# Editing an antibody Fv against a Bacillales transcriptional regulator

An arginine on one helix of the target, met by both antibody chains, marked the binding site. The target was a predicted transcriptional regulator from Bacillales, possibly one domain of it, and the binder was an antibody Fv. All structures and changes in binding reported here were computed, not measured.

Target: MKILVKDLKQLNRLLVLNGYSKRSFGLVLDVSATTMSQICNGKRNPSPKVAKLICDELAVSFDDVFEVVTK

Starting binder: VH: QVQLVQSGAEVKKPGASVKVSCKASGYTSTIYIMHWVRQAPGQGLEWMGEIYLENDETNYNEKFNTRVTMTRDTSTSTVYMELSSLRSEDTAVYYCVLIRVPYRRSPSFYWGQGTTVTVSS VL: DIQLTQSPSFLSASVGDRVTITCSASTSLKFLEWYQQKPGKAPKLLIYTISNLASGVPSRFSGSGSGTEFTLTISSLQPEDFATYYCHQSLVGPSTFGQGTKLEIK

Binder residues carry the prefix H: (heavy chain) or L: (light chain), and target residues carry none. Numbering is sequential along each chain rather than by an antibody scheme.

In the starting model, that arginine, Arg13, formed a salt bridge with H:Glu50 and hydrogen bonds with CDR-L3. Beside it, Leu14, Val16 and Leu17 offered a nonpolar patch, covered by CDR-L3, CDR-H2 and CDR-H3. The light chain also reached Ala59 and Asp64. Each design was made from the running best and compared with it, beginning with the starting binder.

## H:Y103F and L:V92N

H:Tyr103 lay against Leu17 and shared a backbone hydrogen bond with it, while L:Val92 rested on Asp64. Predicted affinity for this pair of edits was compromised, and the starting binder was retained. The design could not be placed reliably on the target, so neither the missing hydroxyl nor the new polar amide could be singled out.

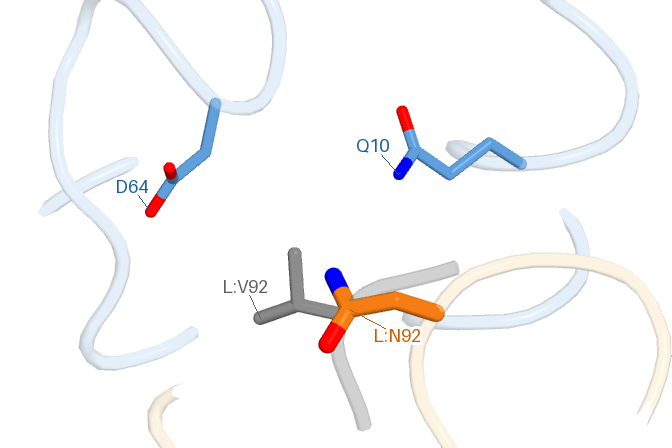
L:V92N near Gln10 and Asp64, with the old side chain gray, the new one orange and target residues blue. Only one of the repeated predictions is pictured each time, with dashes for its possible hydrogen bonds; the text goes by what most predictions agree on, which may be fewer bonds.

## H:P102I and L:F31W

H:Pro102 in CDR-H3 sat against Asn18 and Gly19, and L:Phe31 in CDR-L1 grazed Ala59. Relative to the running best, the edits made the predicted interaction weaker and were dropped. The binding geometry was uncertain. Removing proline may have loosened the loop, or the larger tryptophan may have fitted poorly.

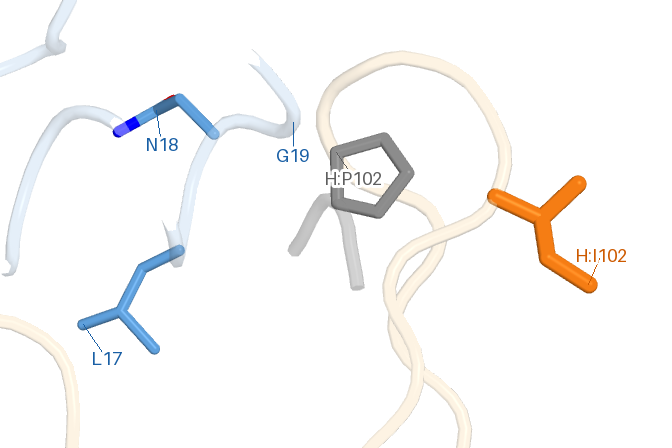
H:P102I, overlaid on the earlier pose, with Leu17, Asn18 and Gly19.

## H:E50V and H:Y103S

H:Glu50 in CDR-H2 supplied the salt bridge to Arg13, and H:Tyr103 covered Leu17. The change hurt predicted binding and was not kept. No dependable pose emerged. Valine cannot pair with a charge and serine covers little nonpolar surface, so either edit could have contributed.

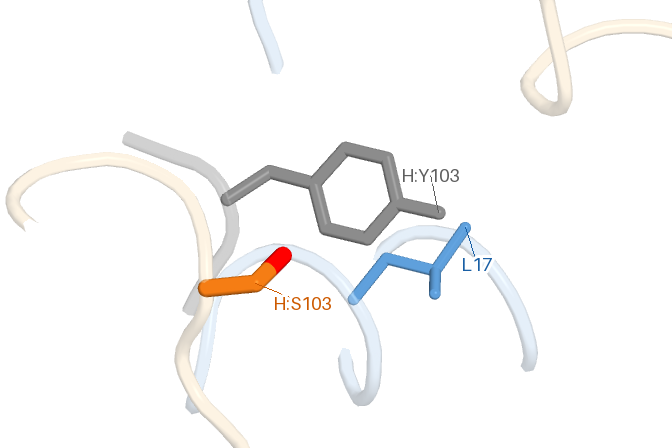
H:Y103S, overlaid on the earlier pose, with Leu17.

## H:P102T and L:L91V

H:Pro102 bordered Asn18 and Gly19. L:Leu91 in CDR-L3 contacted Leu14 and Leu17, and its backbone hydrogen-bonded to Arg13. This design was predicted to bind more loosely and was set aside. Its placement was unresolved, leaving the effects of losing the proline and shortening the leucine unseparated.

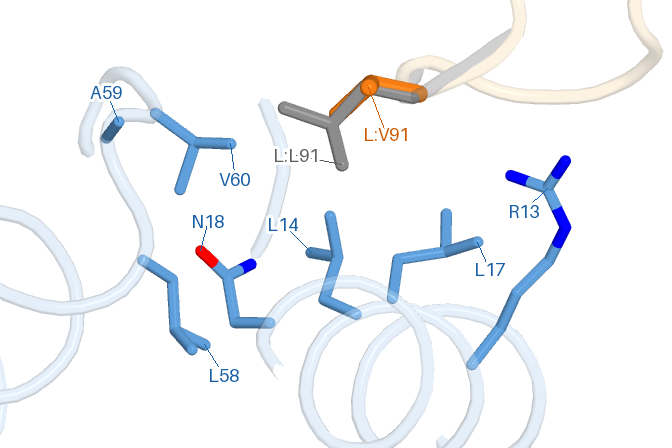
L:L91V, overlaid on the earlier pose, among Arg13, Leu14, Leu17 and Val60.

## H:E50Q

H:Glu50 lay against Arg13 and paired with its charge. When H:E50Q was applied, contact with the target was expected to weaken, and glutamate stayed. The model gave no trustworthy pose. Because glutamine keeps roughly the same shape but lacks the charge, this single edit suggested that the salt bridge mattered, in keeping with the earlier valine design.

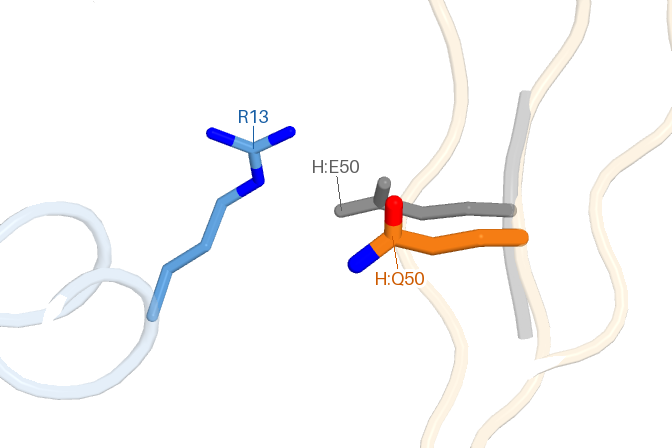
H:E50Q, overlaid on the earlier pose, with Arg13.

## H:Y103E and H:R104F

H:Tyr103 covered Leu17, while H:Arg104 leaned on Asn18 and hydrogen-bonded to the backbone of Glu57. The resulting design was a looser predicted binder than the running best and was discarded. Its contacts could not be established. A carboxylate would probably suit Leu17 poorly, and a phenylalanine side chain cannot donate the bond to Glu57.

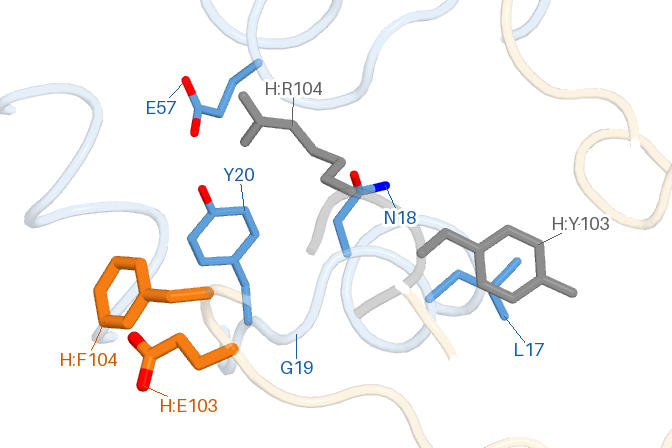
H:R104F and H:Y103E, overlaid on the earlier pose, with Leu17, Asn18 and Glu57.

## H:R104H and L:L91I

H:Arg104 reached Asn18 and Glu57, and L:Leu91 met Arg13, Leu14 and Leu17. Predicted affinity fell, and the running best stood. The pose was again unreliable. Histidine may have been too short to reach Glu57, although the altered branching at L:91 could also have played a part.

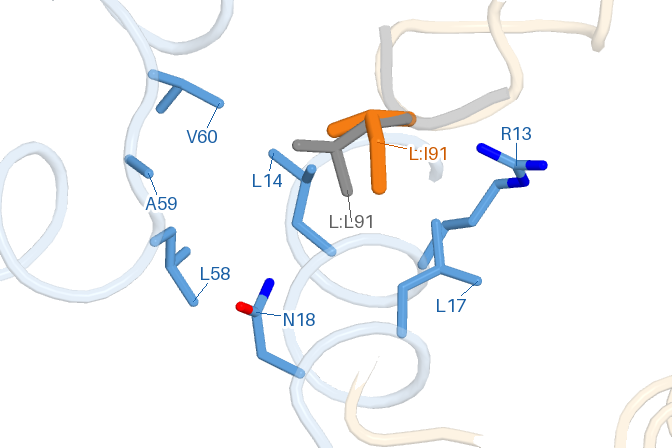
L:L91I among Arg13, Leu14, Leu17 and Val60.

## H:I31F and L:G93Q

H:Ile31 in CDR-H1 only brushed Val16, and the backbone of L:Gly93 in CDR-L3 hydrogen-bonded to Arg13. Compared with the running best, the modelled interaction was weaker, so neither edit was kept. Both added bulk, but without a settled pose the contacts offered no explanation.

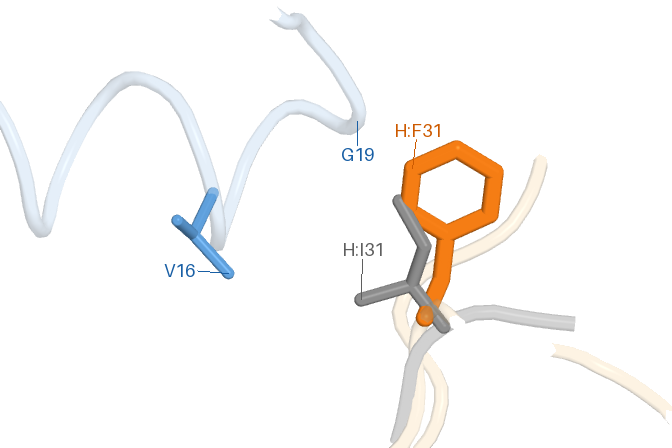
H:I31F, overlaid on the earlier pose, with Val16 and Gly19.

## L:V92I and L:G93F

L:Val92 touched Asp64, and L:Gly93 met Arg13 through its backbone. The change helped predicted binding, and this design became the running best. L:Ile92 reached Val60 as well as Asp64. L:Phe93 lay against Arg13, and its backbone bonded to Gln10 instead. The added nonpolar surface probably filled out the CDR-L3 interface, as aromatic rings sit well against arginine, though neither edit was tested alone.

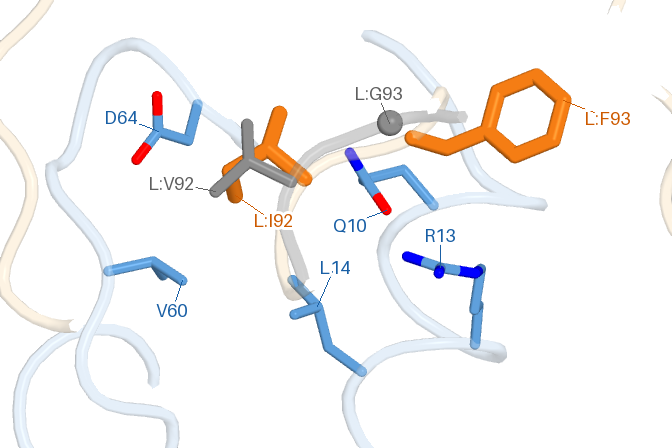
L:V92I and L:G93F with Gln10, Arg13, Val60 and Asp64.

## H:I31N and H:Y103H

H:Ile31 now had no consistent target contact, while H:Tyr103 retained its hold on Leu17. This design was predicted to bind far more loosely and was rejected. It could not be positioned with confidence. Every design that replaced H:Tyr103 had lost ground, suggesting that tyrosine suited Leu17, but each had included a second edit.

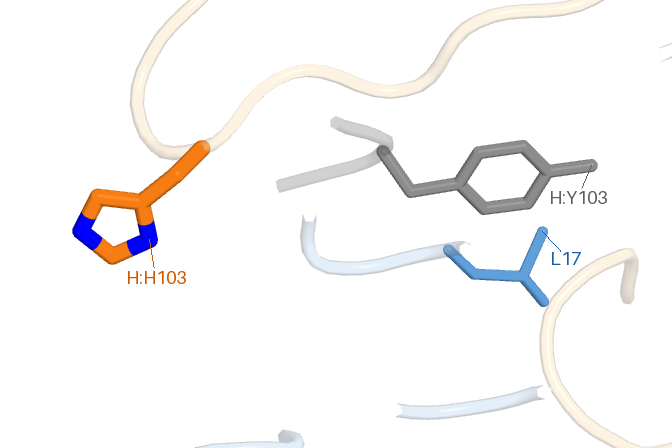
H:Y103H, overlaid on the earlier pose, with Leu17.

## H:P102I

In the running best, H:Pro102 rested on Asn18. With H:P102I applied alone, binding was expected to weaken, and proline remained. No reliable pose was obtained. Proline restricts the backbone and may have helped shape CDR-H3 in this background.

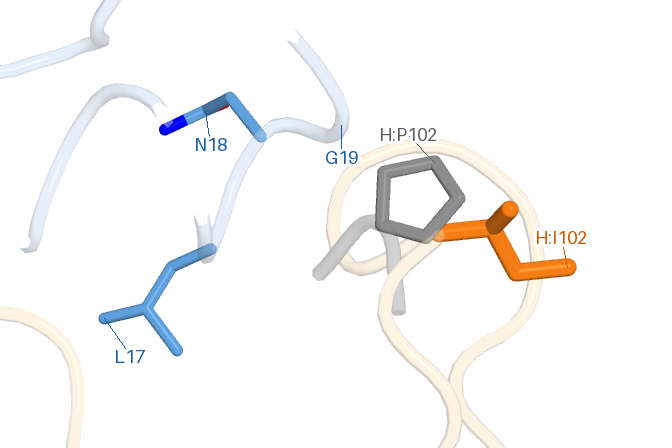
H:P102I with Leu17, Asn18 and Gly19.

## H:P102I and L:L29K

H:Pro102 still contacted Asn18, and L:Leu29 in CDR-L1 had no stable partner on the target. The resulting design was a far tighter predicted binder and became the running best with both edits.

L:Lys29 formed a salt bridge with Asp64, whereas H:Ile102 only skimmed Leu17, Asn18 and Gly19. Elsewhere, L:Thr27 gained a hydrogen bond to Asp64, the H:Thr58 backbone bonded to Lys9, and L:Ile92 met Gln10, while H:Arg104 lost a hydrogen bond to Asn18. Since H:P102I alone had been unfavorable in the same background, the gain pointed to the lysine, probably through its new charge pair.

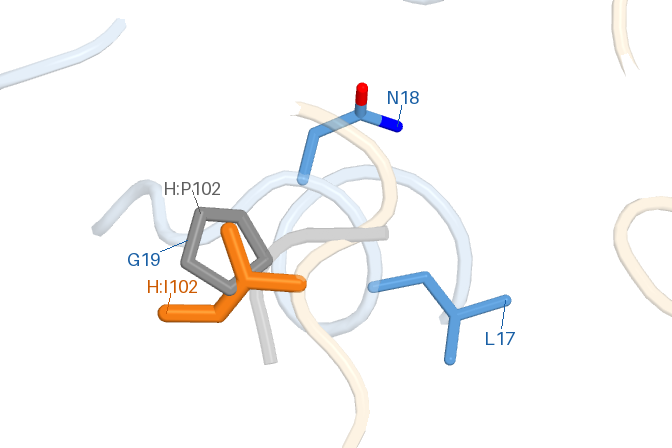
H:P102I beside Leu17, Asn18 and Gly19.

## L:S28D and L:L91V

L:Ser28 in CDR-L1 made a backbone hydrogen bond to Ser61. L:Leu91 bonded to Arg13 and contacted Leu14, Leu17 and Val60. Predicted affinity improved, and both edits were carried forward.

L:Asp28 touched Ser61 and Asp64 only lightly. L:Val91 kept the Arg13 bond but gave up the nonpolar contacts, and H:Tyr103 lost its backbone bond to Leu17. These losses did not explain the gain. L:L91V had earlier appeared in a weaker design, so its effect may have depended on the accompanying edits.

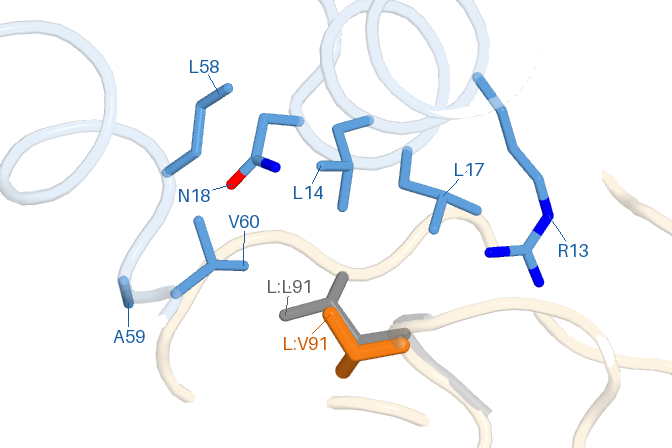
L:L91V among Arg13, Leu14, Leu17 and Val60.

## H:I33F

H:Ile33 in CDR-H1 made only marginal contact with Leu17. Relative to the running best, H:I33F made the predicted interaction stronger and was adopted. H:Phe33 settled against Arg13, Val16 and Leu17, and H:Arg104 gained contact with Asn18. The larger ring apparently spanned a stretch of helix that isoleucine had scarcely reached.

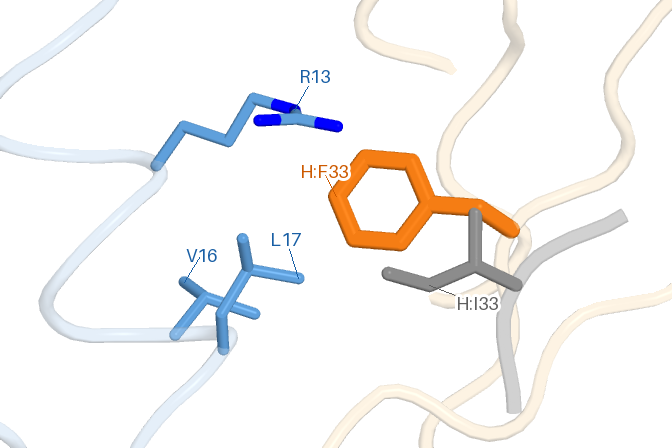
H:I33F with Arg13, Val16 and Leu17.

## H:I31Y and H:T58Q

H:Ile31 grazed Val16, and H:Thr58 in CDR-H2 bonded to Lys9 through its backbone. The change was about neutral for predicted binding, and the running best was kept. H:Tyr31 only brushed Val16 and Gly19, H:Gln58 preserved the Lys9 bond, and H:Tyr103 picked up contact with Asn18. Neither new side chain engaged the target much, which probably explained the similar result.

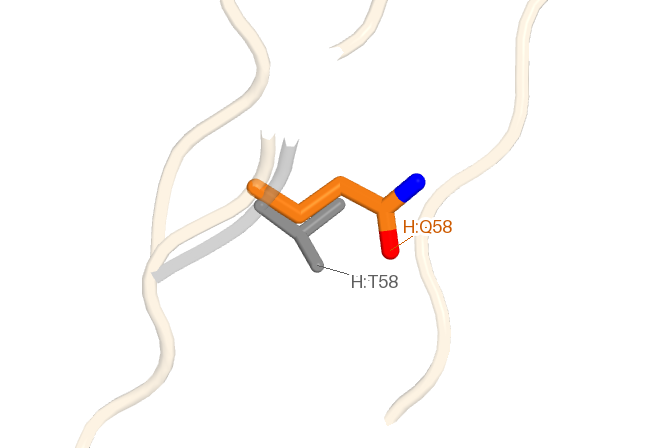
H:T58Q, with no target residue near enough to be drawn.

## H:F33H

H:Phe33 lay across Arg13, Val16 and Leu17. The histidine design was predicted to bind more loosely, and phenylalanine stayed. H:His33 made only faint contact with Val16 and Leu17. H:Tyr52 lost Val16, and L:Asp28 lost a backbone bond to Ser61 present in the running best. Together with the isoleucine comparison, this suggested that the position needed both size and nonpolar character.

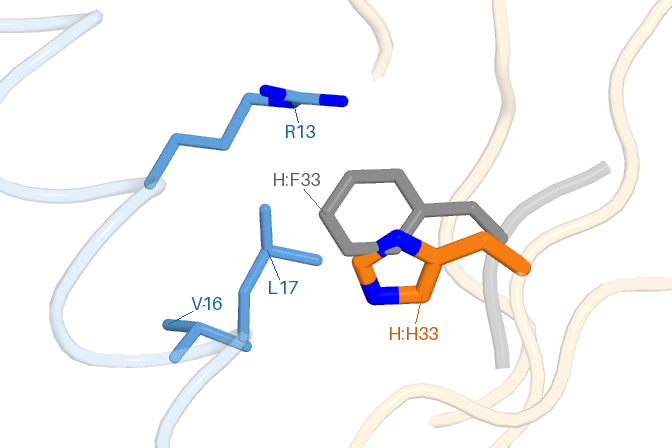
H:F33H with Arg13, Val16 and Leu17.

## H:V101H and L:I92P

H:Val101 in CDR-H3 sat on Leu17, and L:Ile92 contacted Gln10, Leu14 and Asp64. When both edits were applied, binding was expected to weaken greatly, and they were dropped. The complex had no well-defined pose. Histidine may have been too polar for Leu17, or proline may have distorted CDR-L3.

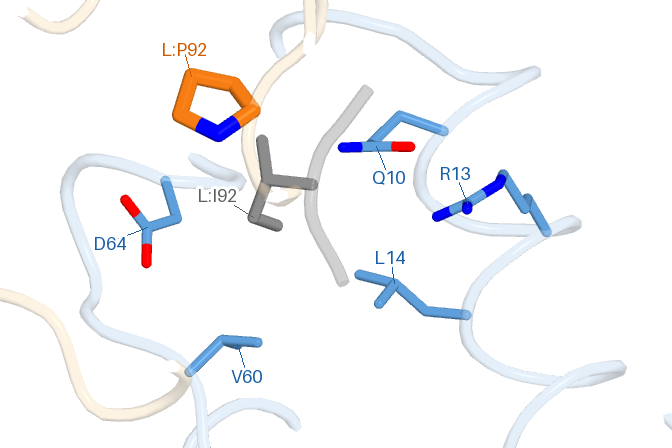
L:I92P with Gln10, Leu14, Val60 and Asp64.

## The best design and what the target favored

The best design was the one obtained with H:I33F, which also carried H:P102I, L:S28D, L:L29K, L:L91V, L:V92I and L:G93F. It was predicted to bind far better than the starting binder, with a confidently modelled interface.

Final binder: VH: QVQLVQSGAEVKKPGASVKVSCKASGYTSTIYFMHWVRQAPGQGLEWMGEIYLENDETNYNEKFNTRVTMTRDTSTSTVYMELSSLRSEDTAVYYCVLIRVIYRRSPSFYWGQGTTVTVSS VL: DIQLTQSPSFLSASVGDRVTITCSASTDKKFLEWYQQKPGKAPKLLIYTISNLASGVPSRFSGSGSGTEFTLTISSLQPEDFATYYCHQSVIFPSTFGQGTKLEIK

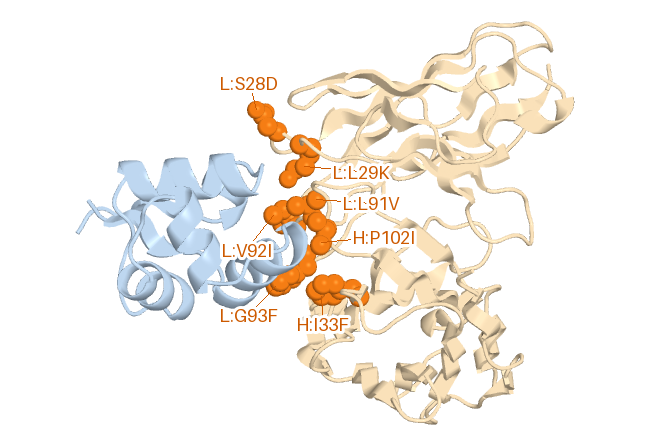
The final complex, with the target pale blue, the binder pale orange and side chains that differ from the start as orange spheres.

The predictions favored surrounding Arg13 with a negative charge at H:50, backbone hydrogen bonds from L:90 and L:91, and aromatic rings at H:33 and L:93. Val16 and Leu17 were best served by nonpolar cover from H:Phe33, H:Tyr52 and H:Val101, and Gln10 and Leu14 were met by L:Ile92. The acidic residues favored long, positive side chains: lysine at L:29 for Asp64 and arginine at H:104, which formed a salt bridge with Glu57 in the final model. Hydrogen bonds from H:Thr58 and H:Asn59 to Lys9, L:Thr27 to Asp64 and L:Asp28 to Ser61 lined the edges, with L:Lys30 and L:Phe31 against Ala59.

The clearest support came from the isolated comparisons at H:50, H:33 and L:29. The predictions argued against neutralizing H:Glu50, placing a smaller or more polar residue at H:33, or applying H:P102I without the L:29 lysine. Less directly, since these edits came in pairs, they disfavored replacing H:Tyr103 or H:Arg104 and introducing histidine at H:101 or proline at L:92.